Reading a minibinder's interface with 6-phosphogluconolactonase

The binder covers a largely hydrophobic patch of strands and loops, bordered by charged side chains, on 6-phosphogluconolactonase from Prevotella sp. P3-122. All structures and binding effects described here come from computation, not experiment.

Target sequence: MIVIAHQHSDKFIIYKIDGKYTVIETSIYDTHEDFSAERITYSDIACGKYIYILSQKNVNINDATGFSEVEIYDYNGNCIRKLVMNIIADKMLLDENNNRLFLTSIEDNSLNILKLK

Starting binder, 94 residues: MTLLELLKKAWRENIFAAVYAPVDEGIEEIAEELAEEVLNDEEEGIEYFPEEFENGLLVFARKKDEDFPKIVLKIQFNKDGKIAISLSPRSRLN

Computed backbone of the complex, before any changes:
């Protein structure tokens, strides 16, 4: 299963593949109906048991204020959790084996660890 | 369209992609071909290098004018018999 988040939209796409690795289904999920197409809302993605999307919708990029969120979806496109950060993060790395999510702060490049439960 | 074609397209177009699938010989072959595509990329001003870890592979990209490399490809074999593959754009501002 493949998820592609478009950098200039609030959409992501789930492709389902068969045993020969051929696309058999395409589903497009629009997660924000109010956002203009010019705004960058998603900045990273990771997949495991769930889909994790790093969202900047509450960030003012011009003055680096606000906070990032991690939106968590199942493979039917349902949002099952939202993790509100106290930082602005630019990269995300999923460590599913240890139920952890690593995020880097844009302010000081510090590593922030979230436990997934 | 095949999974490998999708992943190569995402890499060439500099967009996010992630895969979560059961481990088998076919997906391992796709992961190897993808890693080869990324590591052999000849984009000016970018150096690519691999780092193996216990359960997979990381590929880093370092731009000429940046201090820290960034992960652009992660291939991880999970304890549940699944493989996770992720591509990230080479841009720092994504």

At the start, the binder's first strand pairs with the target's N-terminal segment, its first two helices rest against target Y21, and its fourth strand lies over target L93. Each trial makes one replacement in the binder and compares it with the parent, the best design so far.

Q: What does L3E do in the binder's first helix?

A: It is computed to be unfavorable. Like leucine, glutamate lies against target I2, I17 and Y21 and keeps a backbone hydrogen bond to Y21. The likely cost is partly burying a charge among nonpolar side chains. The starting design remains the parent.

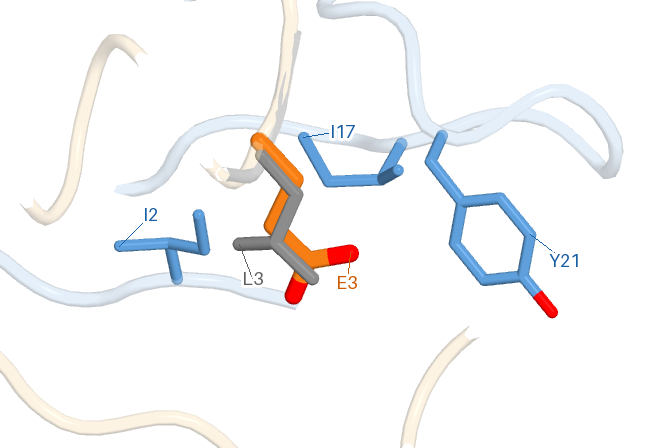
L3E beside target I2, I17 and Y21, with the old side chain gray, the new one orange and the target's residues blue. Dashes in these pictures mark polar contacts in a single prediction; the text counts only contacts that most of the models share.

Q: How does Y20I fare in the first strand?

A: Predicted stability is about unchanged, and the parent stays. Tyrosine spans target C47, G48 and K49 and makes a backbone hydrogen bond to target M1. Isoleucine loses that bond and rests on target C47 and Y75, so a different hydrophobic contact appears to serve equally well.

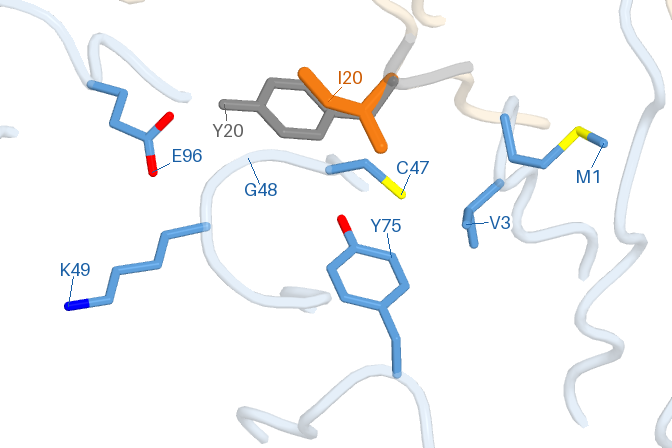
Y20I with target M1, C47, G48, K49 and Y75.

Q: What follows from A18I, in the same strand?

A: The replacement is predicted to destabilize the complex and is dropped. Isoleucine keeps the backbone bond to target V3 and the contact with C47, and also reaches I45. However, binder K74 loses its hold on target L93 and L94, suggesting that the branched side chain pushes the surfaces apart.

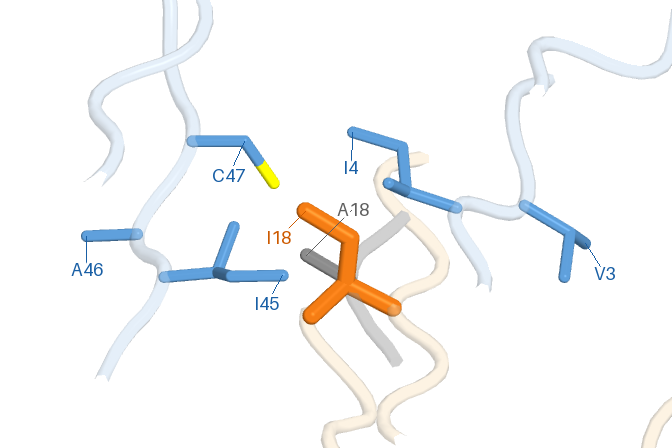
A18I with target V3, I45 and C47.

Q: What is the effect of N14G, in the loop before that strand?

A: It is computed to be favorable, and this design becomes the parent. Asparagine only grazes target Q7, and glycine makes no lasting contact. The gains lie elsewhere: binder L3 meets target I4, binder I15 meets target H8, and binder F16 forms a backbone bond with target Q7. The strand pairing shifts by two residues, placing binder A18 opposite target A5. Glycine's backbone freedom may let the loop settle into this arrangement.

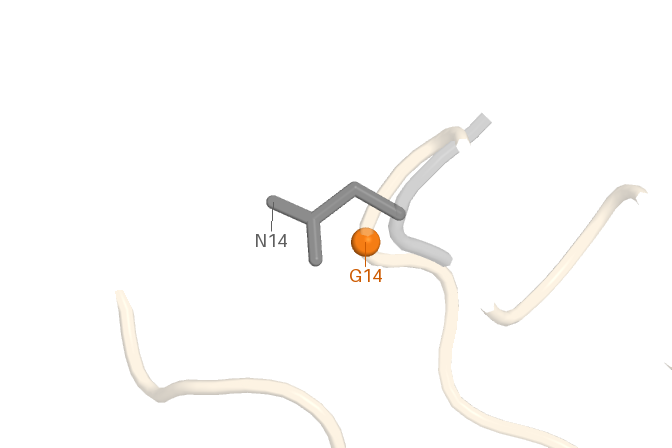
N14G, with no target residue near enough to be drawn.

Q: What does N78T change in the fourth strand?

A: The computed effect is neutral, so N78 stays. Asparagine's hydrogen bond to target E96 gives way to simple packing by threonine. That bond probably contributes little, perhaps because water can satisfy the same groups.

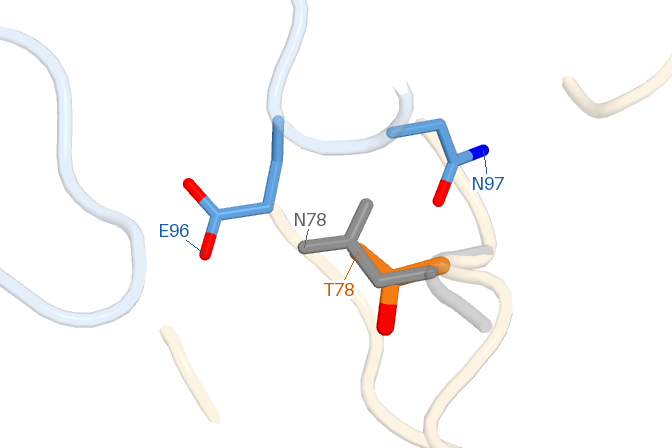
N78T beside target E96 and N97.

Q: How does L93V affect the binder's C-terminal loop?

A: An unfavorable effect is computed, and leucine is retained. It lies against target Q56, whereas the shorter valine has no steady partner. Lost reach is a plausible cause, although distant contacts with target I4, Q7 and H8 also disappear.

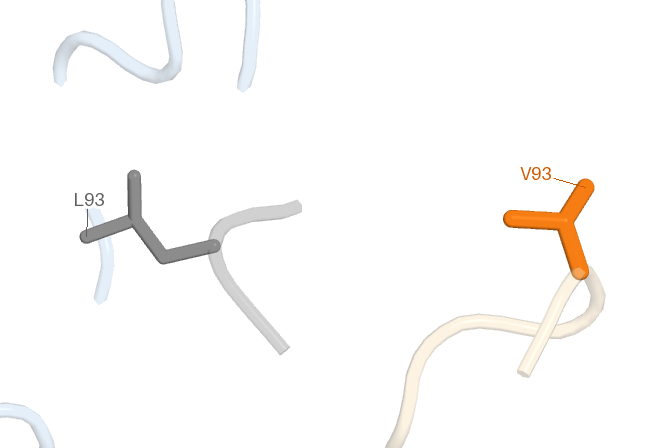
L93V, with the old binder laid onto the new pose and no target residue near enough to be drawn.

Q: What comes of L58F in the third strand?

A: It is predicted neither to stabilize nor to destabilize the complex, and is not kept. Leucine only brushes target L93, while the larger phenylalanine settles against it. Binder K74 gains a hydrogen bond to the backbone of target M92, but contacts with target I4, Q7 and H8 are lost, so the changes may cancel.

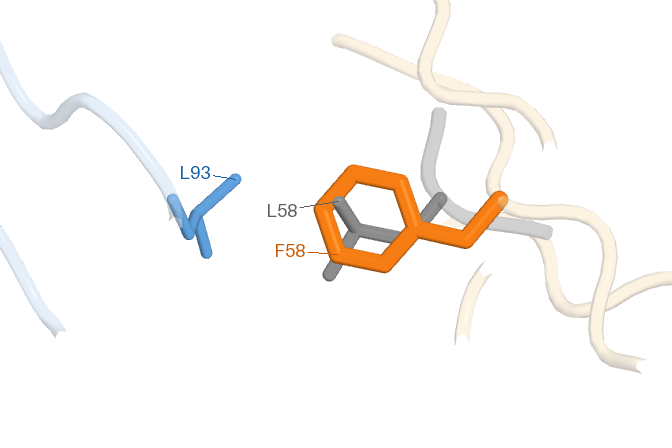
L58F beside target L93.

Q: What about P89Q, just after the fifth strand?

A: This is predicted to destabilize the complex, so the parent stands. Proline hardly meets target K91, and glutamine adds a backbone hydrogen bond to it. Yet binder A18 loses its pairing with target A5, and binder L3 and V19 leave target I4. Proline's rigidity may help position the binder, though the local contacts do not explain the result.

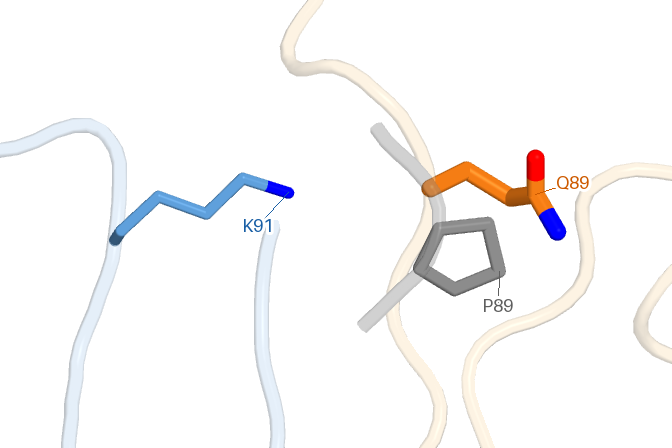
P89Q beside target K91.

Q: How does R92F fare in the C-terminal loop?

A: Computed binding stays about level, and arginine remains. It touches target I40, while phenylalanine covers I40, S43, Q56 and I61. This broader packing may be offset by binder Y20 losing its backbone bond to target V3 and binder A21 leaving target I2.

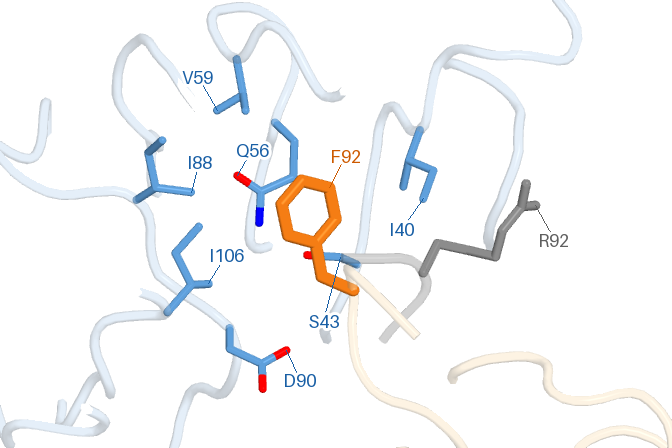
R92F with target I40, S43 and Q56.

Q: What does F16A do in the loop leading into the first strand?

A: It is predicted to stabilize the complex and joins N14G in the new parent. Phenylalanine lies against target Q7, S43, D44 and I45. Alanine keeps Q7 and D44, including the backbone bond to Q7, and binder S88 now rests on target K91. The ring may have been too bulky for this partly polar spot.

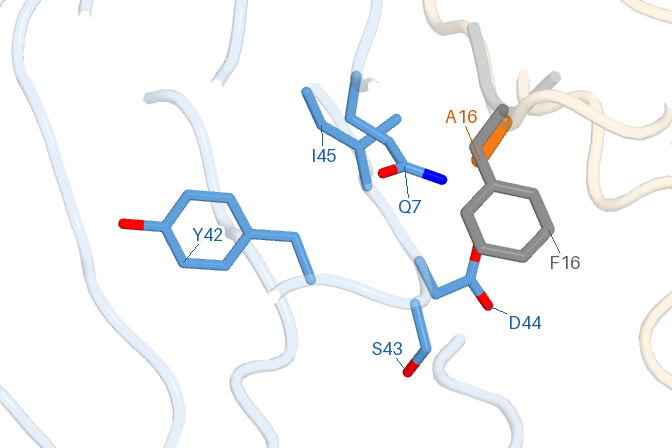
F16A with target Q7, S43, D44 and I45.

Q: What is the effect of T2M near the N-terminus?

A: No clear change is computed, and the parent is kept. Threonine skims target Y21 and T22, and methionine does the same while also brushing K20. Neither is well buried, so extra hydrophobic surface probably has little to gain.

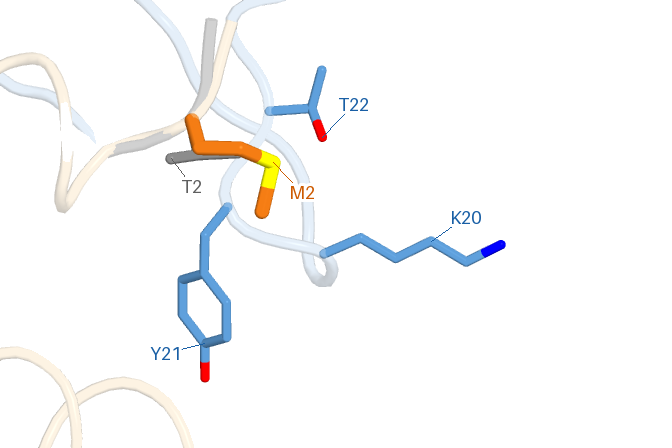
T2M beside target K20, Y21 and T22.

Q: What happens with F68E, in the loop before the fourth strand?

A: It is computed to be neutral and is not carried forward. Phenylalanine has only a glancing contact with target N109, and glutamate sits against it. Unlike position 3, this site tolerates a charge, probably because it is more exposed and its neighbor is polar.

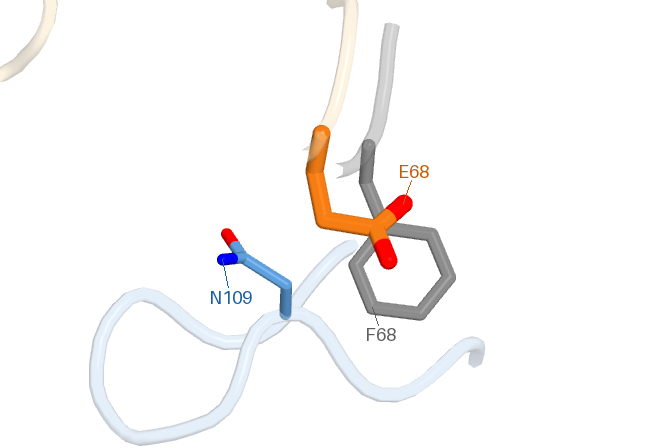
F68E beside target N109.

Q: How does P22V fare in the first strand?

A: The complex is predicted to be about as stable as before, so proline stays. It sits at the fringe of target M1 and I2, whereas valine makes a backbone hydrogen bond to target Y21. Contacts with target I4 and the backbone bond to Q7 are lost, possibly balancing that gain.

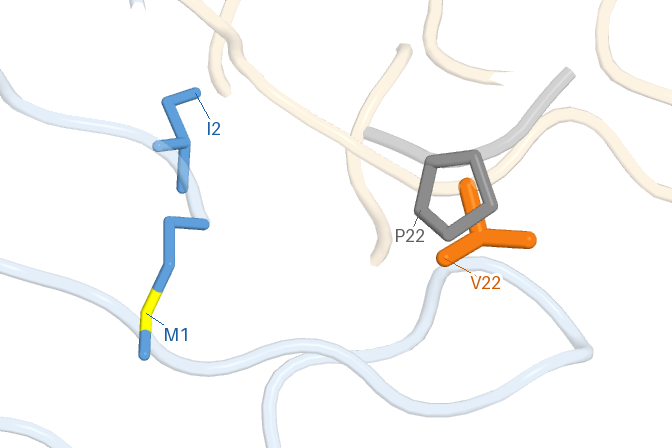
P22V beside target M1 and I2.

Q: What does N78S do in the fourth strand?

A: Its computed effect is negligible, and the parent is unchanged. Here asparagine only skirts target E96 and N97, and serine has no persistent contact. Together with N78T, this suggests that the interface depends little on this side chain.

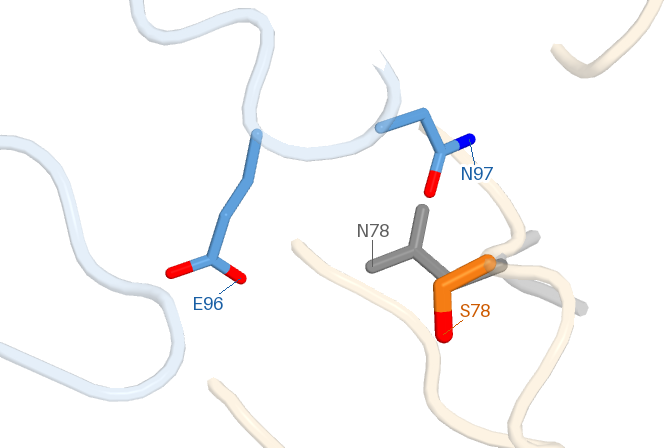
N78S beside target E96 and N97.

Q: What follows from A21N in the first strand?

A: The replacement is computed to be unfavorable and is discarded. Alanine's methyl group rests on target I2, while asparagine finds no steady partner. Binder L3 and L7 also leave target I4, and the backbone bond of binder A16 moves from target Q7 to A5. A larger polar group seems to suit this hydrophobic spot poorly, and the strand appears to slip.

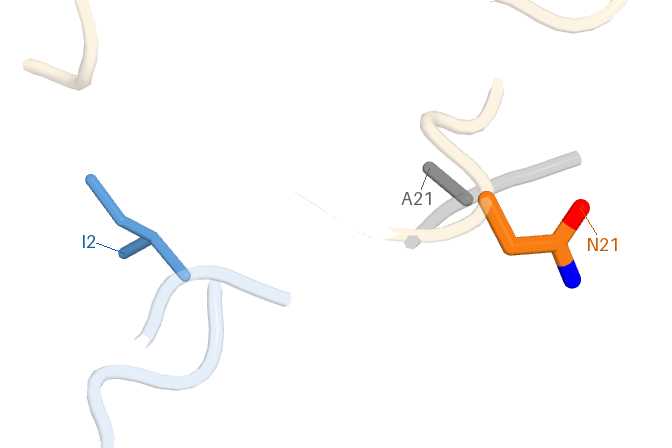
A21N beside target I2.

Q: How does A16K affect the loop before the first strand?

A: Lysine is predicted to destabilize the complex, so alanine stays. It touches target S43 and D44 but forms no salt bridge, and loses both the packing and the backbone bond that alanine has with target Q7. Since alanine also outperforms phenylalanine, small size is probably what this position needs.

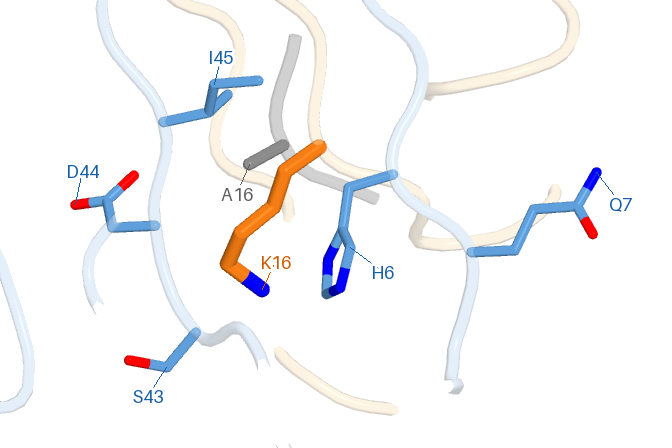
A16K with target Q7, S43 and D44.

Q: What does R92M change in the C-terminal loop?

A: Predicted stability hardly moves, and the parent is retained. In this parent arginine rests on target S43, while methionine rests on target Q56. With phenylalanine also neutral, the position seems to accept various large side chains, charged or not.

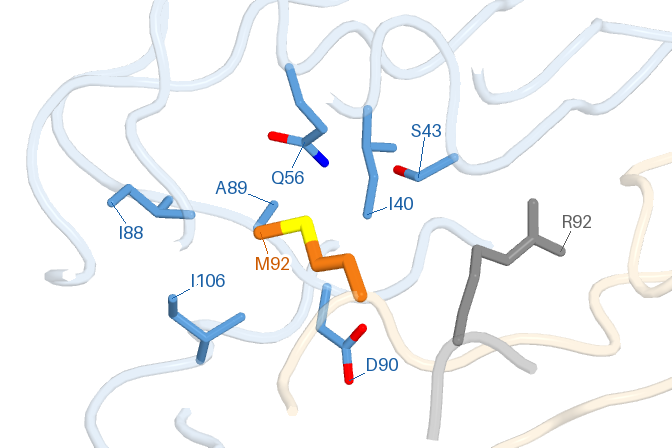
R92M with target S43 and Q56, the old binder laid onto the new pose.

Q: What does A18I do in the first strand of the present parent?

A: It is computed to be strongly unfavorable and is rejected. Alanine pairs with the backbone of target A5 and nestles against I45, A46 and C47. With isoleucine, no reliable bound structure emerges, so its contacts cannot be read. Both trials at this position suggest too little room for a branched side chain.

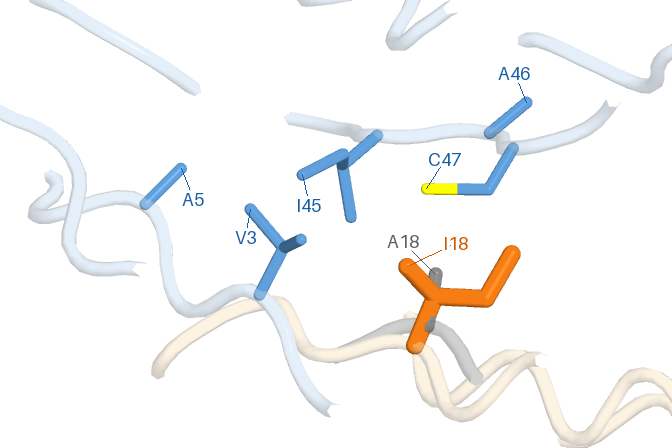
A18I with target A5, I45, A46 and C47.

The best design carries N14G+F16A. It is predicted to form a far more stable complex than the starting binder, and its interface is modelled with confidence.

Final binder: MTLLELLKKAWREGIAAAVYAPVDEGIEEIAEELAEEVLNDEEEGIEYFPEEFENGLLVFARKKDEDFPKIVLKIQFNKDGKIAISLSPRSRLN

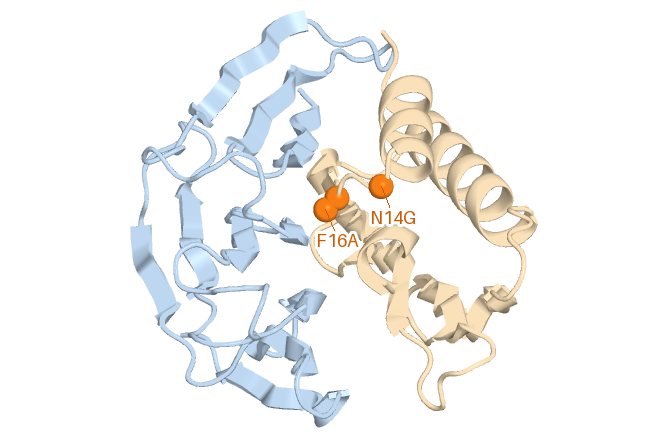
The final complex, with the target pale blue, the binder pale orange and the side chains that differ from the start as orange spheres.

The predictions favor a binder that lays a strand closely along the target's first strand, with binder A16, A18 and Y20 making backbone bonds to target Q7, A5 and V3. They favor glycine at binder position 14, alanine at 16, 18 and 21, and a hydrophobic side chain at 3, against target I4 and Y21. Position 20 accepts tyrosine or isoleucine over target C47.

Around this core, binder I27 and I30 cover target Y21, binder I71 and K74 cover target L93, and binder K70 and S88 engage target D90 and D44, though these positions are untested. Binder P89 and L93 are preferred to the alternatives tried, while positions 2, 22, 58, 68, 78 and 92 appear tolerant. The predictions disfavor bulk at 16 and 18, a negative charge at 3 and a polar amide at 21. On this surface, a close backbone fit appears to count for more than added side-chain contact.